# A minibinder against an ASCH domain-containing protein

The target is an ASCH domain-containing protein from the TACK group, and the binder is a 66-residue helical miniprotein.

Target sequence: MQKKLKFKGKYKEALISGRKKTTLRLSTELKPGDIVILEAGEEELGEAVIERVLDIRIEELTDKHAAEDGFSSKAELLRELKSIYGSSVLREGTRLKLIKFELRKGEVGEK

Starting binder: MEERLKEFKKYFFKLVGDNPTREDRQNYEIMKAAVKEMTPEEFEESIEVLKRLIKEADFGGAKFSN

Predicted starting complex, target first:
């Protein structure tokens, strides 16, 4: 079955607009070339291609990474990660998977 | 403390699966150090986070939303 890449509903507009083109996850089985359904809240947004899966340490995150993840700053990104994974994720050396994806063109957000 | 570390280990490796990677094991050691510094209340919250993440990982693909 086709895999889903799920997001909180609040990210819907950023995903559709392309402002959010990455996600940071603790672990993943996704690989470059995989095709997934993006879902924000309970809404399917369409198909996306996984372009890249990188291993990155928490202390290597920058404002640029935050912007590509849909945040205004590194501080905002880190606050969200803490909210999702607990404060231990912020400890130096913690590794995350940086997943870059591209939502396919066409009738994105079919609703 | 020893009971809490044992409980944390159980849920952490349940989350990352049957074949933990080197990165998973590195994360385990880092997060274990954080557990040693937690109050009882913080620890219980961390376990509830792990339980939620384990339940959410059954959707395939990436294991958590952000």
């Amino acid at each position: 079955m086709q895999k889903k890449l799920k997001f909180k509903g609040k990210y819907k507009e950023a995903l559709i607009s392309g402002r959010k083109k990455t996600t940071l996850r603790l672990s993943t089985e996704l690989k470059p070339g995989d095709i997934v359904i993006l879902e924000a809240g309970e809404e399917e947004l369409g198909e996306a291609v996984i372009e890249r899966v990188l291993d990155i340490r928490i202390e290597e995150l920058t404002d640029k990474h935050a912007a590509e993840d849909g945040f205004s700053s590194k501080a905002e990104l880190l606050r969200e990660l803490k909210s999702i994974y607990g404060s231990s994720v912020l400890r130096e050396g913690t590794r995350l998977k940086l997943i870059k994806f591209e939502l396919r063109k066409g009738e994105v957000g079919e609703k | 403390m020893e009971e809490r570390l044992k409980e944390f280990k159980k849920y952490f490796f349940k989350l990352v699966g049957d074949n933990p990677t080197r990165e998973d094991r590195q994360n385990y050691e880092i997060m274990k150090a954080a557990v040693k510094e937690m109050t009882p209340e913080e620890f219980e919250e961390s376990i509830e986070v792990l339980k939620r993440l384990i339940k959410e990982a059954d959707f395939g693909g990436a294991k958590f939303s952000n």

Every structure and binding effect described here is a computed prediction, not a measurement.

In the starting design, helix 2 lies along the target's R91 to R95 stretch. Binder N27 hydrogen-bonds to the backbone of target R95, while I30 and A34 rest against target R91 and E37 forms a salt bridge with it. Helix 3 sets V49 and L53 against target Y85, and the binder's tail reaches target R25 and L26. Each variant is built on the template, the best design so far.

## Helices 2 and 3

The L53Q variant is predicted to bind much more strongly than the starting design, and becomes the template. Leucine lay against target Y85; glutamine lies against I84. Binder I30 and M31 pick up target T94 and M38 meets S88, while E23 and Q26 let go of R95. The gain may reflect this wider reseating, since the local swap hardly explains it.

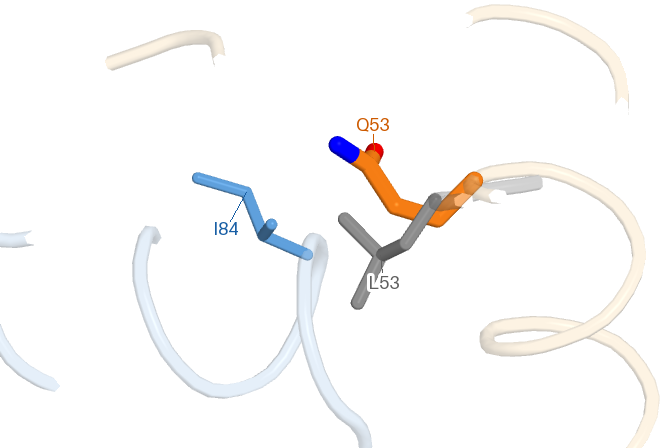
L53Q beside target I84, with the old binder laid onto the new pose; the old side chain is gray, the new one orange and the target blue. In every panel, a dashed line is a polar contact in that particular model; the text counts only contacts that most of the models share.

Together, D24E, N27D and M38K are likely very detrimental to binding. In helix 2, position 24 loses its hydrogen bond to target S27, and position 27 leaves target R95 for L26 and S27. Just past the helix, K38 only grazes target S88, where methionine packed. The whole binder shifts, and no single edit can be blamed.

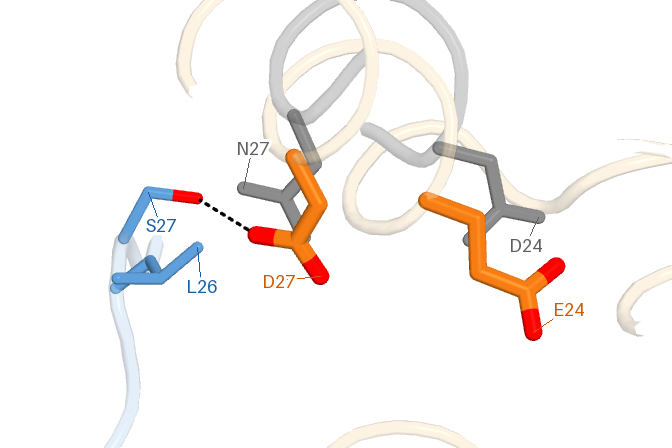
N27D and D24E near target L26 and S27, with the old binder laid onto the new pose.

For A33E, V49A and K63F, the takeaway is that predicted binding improves, and all three enter the template. E33 settles against target R91, a suitable partner for an acid. A49 keeps target Y85 but gives up I84 and G86, and the backbone of F63 hydrogen-bonds to target R25. This variant alone cannot apportion the credit.

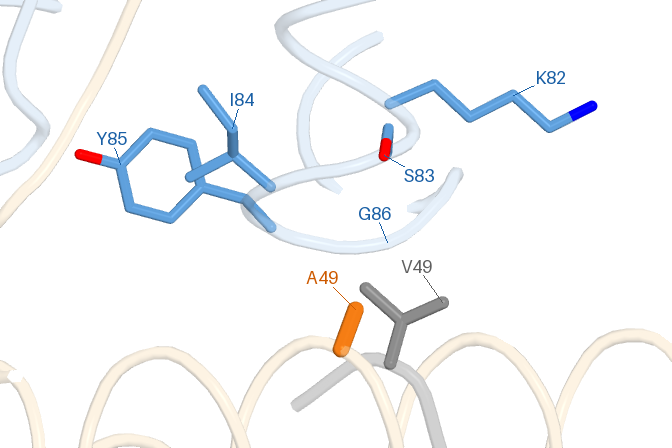
V49A beside target K82 to G86.

## The tail and the helix contacts

With N66Q, the computed verdict is neutral, so the template stays. The terminal asparagine touched target Y11, F71 and E80 and hydrogen-bonded to K20, T23 and D69; glutamine holds nothing steadily. Losing so much at no apparent cost suggests that these tail contacts are worth little.

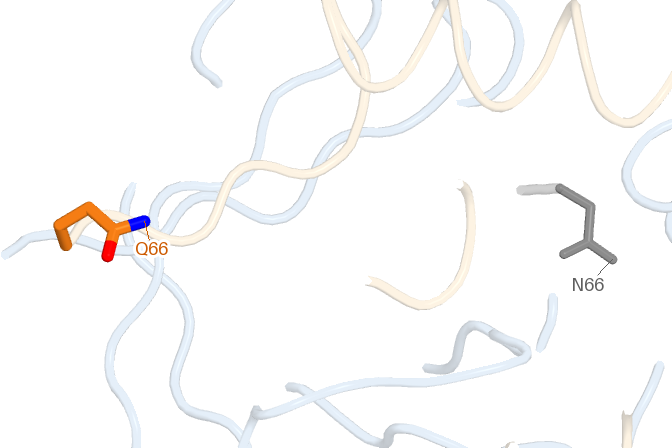
N66Q, with the old binder laid onto the new pose and no target residue close enough to draw.

The model says N27E greatly weakens the interface. Asparagine packed against target R95 and bonded to its backbone; with glutamate, the binder finds no reliable placement at all. An acid might look attractive beside arginine, but glutamate is longer and lacks the amide's hydrogen-bond donor, so it probably cannot reproduce that backbone contact.

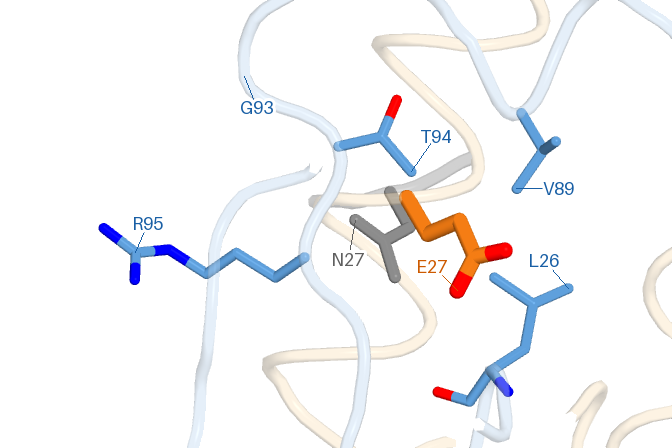
The N27E variant laid onto the template's pose, near target L26, T94 and R95.

The A49V variant seems, in the prediction, to bind less strongly than the template. Restoring valine adds target I84 to the Y85 contact, but binder S46 loses its hydrogen bond to the backbone of target S87. A branched side chain may hold helix 3 slightly off the surface. The reversal also suggests that V49A contributed to the earlier gain.

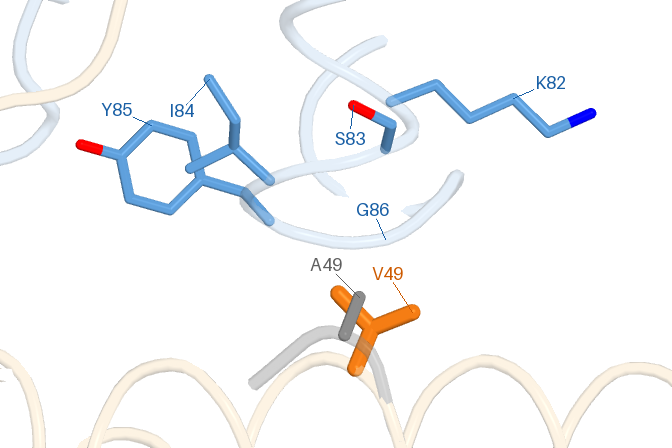
A49V beside target K82 to G86.

F64L is likely neutral for binding and is not kept. Phenylalanine lay against target K6 and F7, whereas leucine has no lasting partner. The backbone of binder G60 bonds to target K6 instead, so the tail apparently has other ways to lie.

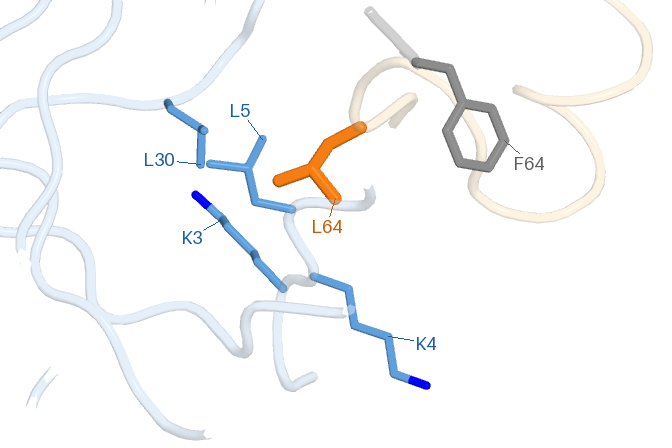
F64L near target K3, K4, L5 and L30, with the old binder laid onto the new pose.

## Helix 1 and the target's 83–89 helical stretch

With F12T, predicted binding deteriorates sharply. The ring on helix 1 covered target L26, and threonine makes no stable contact. Binder I30, M31 and R52 also lose their holds on target T94, V89 and the S83 backbone. The large hydrophobic side chain plausibly both covers the leucine and braces neighbouring parts of the binder.

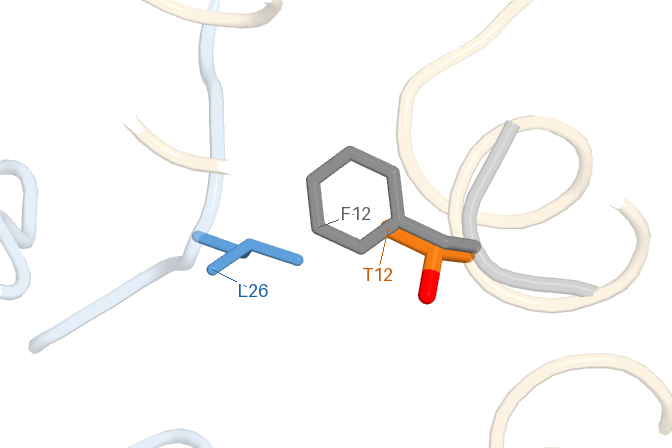
F12T beside target L26.

S46Q is computed to stabilize binding and is carried into the template. Serine, on helix 3, bonded to the backbone of target S87. Glutamine reaches the backbones of target Y85, S87 and S88, also bonds to the S88 side chain, and packs against G86. Its length and amide seem well matched to this exposed backbone, outweighing the contacts binder M31 and L50 lose with target L26 and Y85.

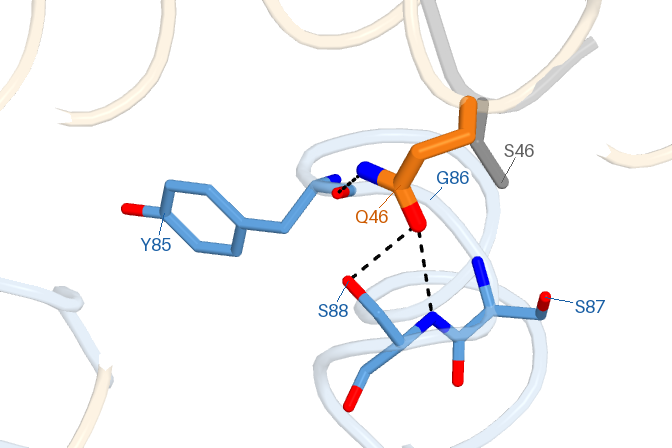
S46Q beside target Y85, G86, S87 and S88.

## Helix 2 and its flanking contacts

According to the model, N27V weakens the interface severely. Valine cannot hydrogen-bond through its side chain, and it leaves target R95 for L26. The binder slides, forming a salt bridge from R22 to target E29 while L15 and V16 come off target Y85 and S27. Aspartate, glutamate and valine all point to the same inference: the asparagine amide fixes the binder's register.

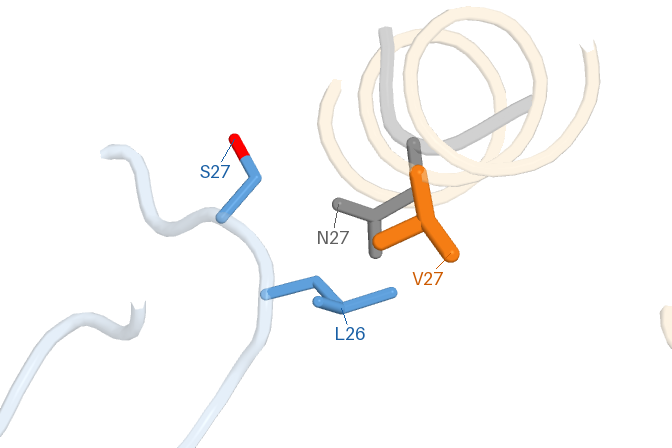
N27V near target L26 and S27, with the old binder laid onto the new pose.

Combining E33R, E37V and F64V gives a variant predicted to bind less strongly. R33 still touches target R91, but now with like charge, and V37 forfeits the salt bridge to it. V64 finds target L5 and L30, where phenylalanine in this template had no steady partner. Removing both acids around the arginine is a plausible cause, though it is not tested separately.

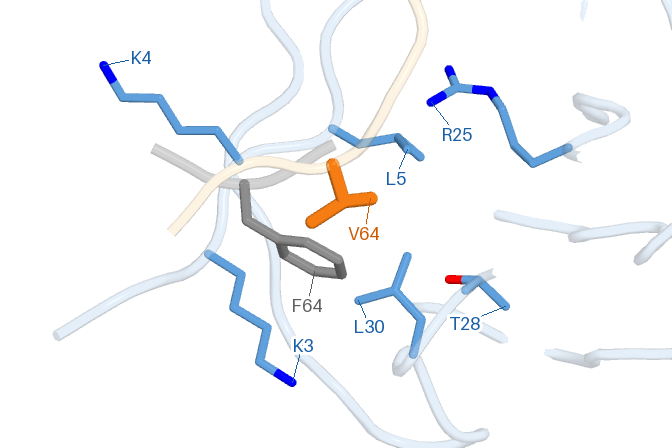
F64V near target L5, R25 and L30, with the old binder laid onto the new pose.

L15A, V35A and F63V are jointly likely to hurt binding. Position 15 on helix 1 loses target Y85, and position 35 on helix 2 loses a marginal touch on S88. In the tail, V63 merely brushes target K6, where phenylalanine lay on S27 and L30. Binder Q53 also leaves target I84. Each edit trims a hydrophobic side chain, so thinner packing may be the shared problem.

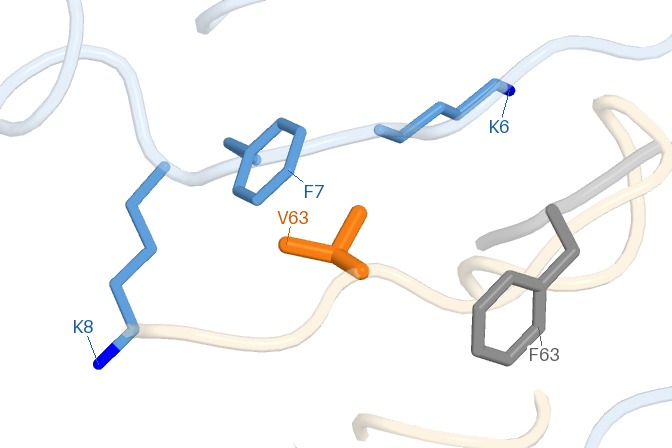
F63V near target K6, F7 and K8, with the old binder laid onto the new pose.

For M31N, predicted binding deteriorates. Methionine on helix 2 spanned target S88, V89 and T94. Asparagine hydrogen-bonds to the S88 backbone and to T94, but no longer touches V89. Those bonds apparently do not repay the loss of a flexible, nonpolar side chain and the cost of shedding water from an amide.

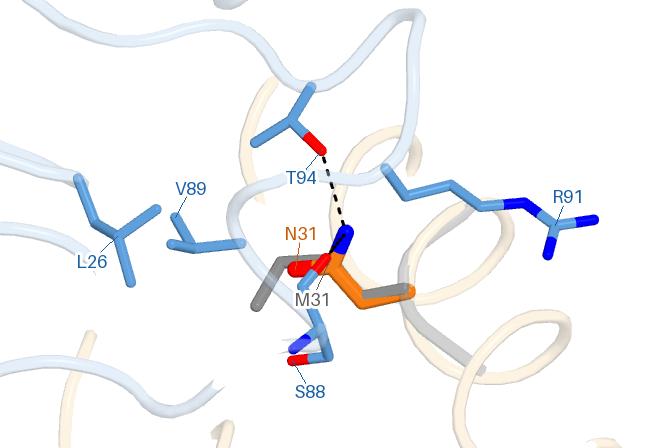
M31N among target L26, S88, V89, R91 and T94.

## Side chains of the tail and outer helices

The computed verdict on F12V, F63Q and F64Y is destabilizing. V12 loses target L26, and binder M31 loses target V89, both as with threonine at 12. Q63 trades packing on target S27 and L30 for a bond to the S27 backbone, and Y64 meets target K6. Position 12 is a reasonable suspect, but the tail edits confound the comparison.

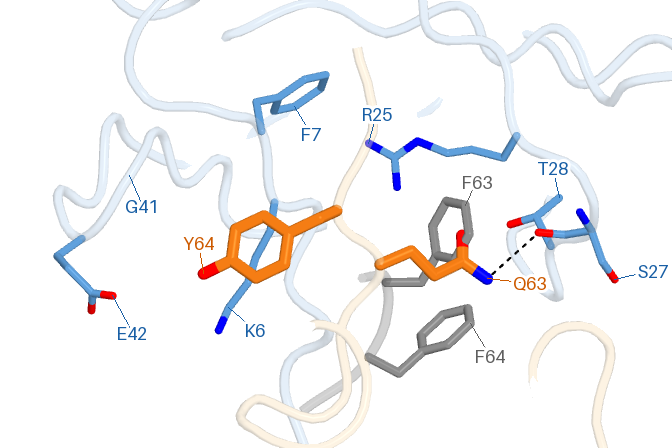
F63Q and F64Y near target K6, R25 and S27.

The model has E33R, A49T and R52Y greatly weakening the interface. R33 comes away from target R91, perhaps repelled. T49 adds target G86 to its Y85 contact but puts a branched side chain back at this position. Y52 loses arginine's hydrogen bond to the backbone of target S83. Any of these could contribute.

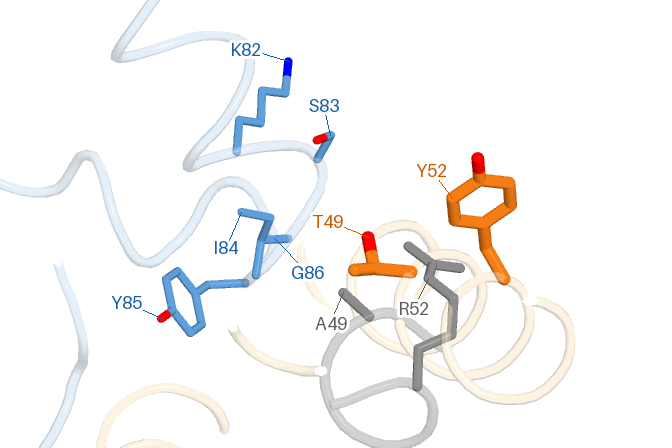
A49T and R52Y beside target K82 to G86.

The A62Y variant is predicted to bind about as strongly as the template and is not adopted. Alanine skimmed target K4 and K6; tyrosine skims L5 and E29 too, without settling on any. Extra bulk in the tail seems to buy little without a surface to pack into.

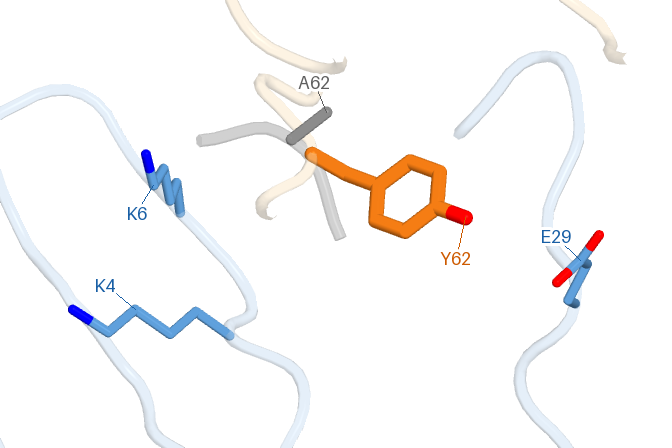
A62Y near target K4, K6 and E29.

## What the target wants

The best design is the S46Q variant, which also carries A33E, V49A, L53Q and K63F. It is predicted to bind much more strongly than the start, with a confidently modelled interface.

Final binder: MEERLKEFKKYFFKLVGDNPTREDRQNYEIMKEAVKEMTPEEFEEQIEALKRQIKEADFGGAFFSN

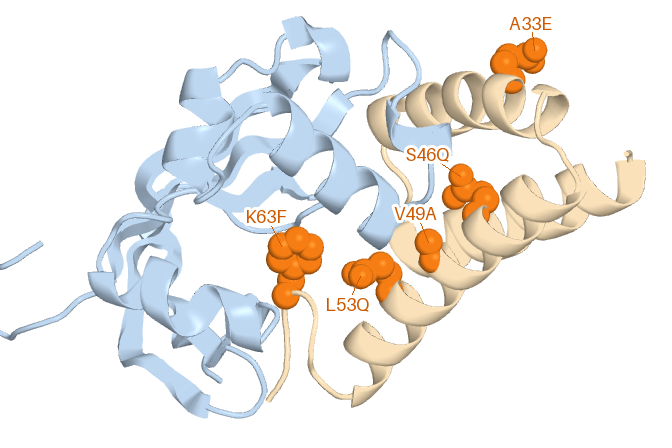
The final complex, with the target pale blue, the binder pale orange and side chains that differ from the start as orange spheres.

The predictions favor asparagine at binder position 27 against the backbone of target R95, phenylalanine at 12 over target L26, and methionine at 31 across target S88, V89 and T94. On helix 3, they favor glutamine at 46 for the target's Y85 to S88 backbone, a small alanine at 49 against Y85, and glutamine at 53 beside I84 and Y85.

Evidence from combined edits, which is less certain, supports acids at binder 33 and 37 around target R91, leucine at 15 on target Y85, arginine at 52 for the target's S83 backbone, and phenylalanine at 63.

The predictions argue against acids or valine at 27, small residues at 12, a short polar residue at 31, branching at 49 and, more tentatively, positive charge facing target R91. Single edits at tail positions 62, 64 and 66 make little computed difference, so the interface appears to rest mainly on the helices.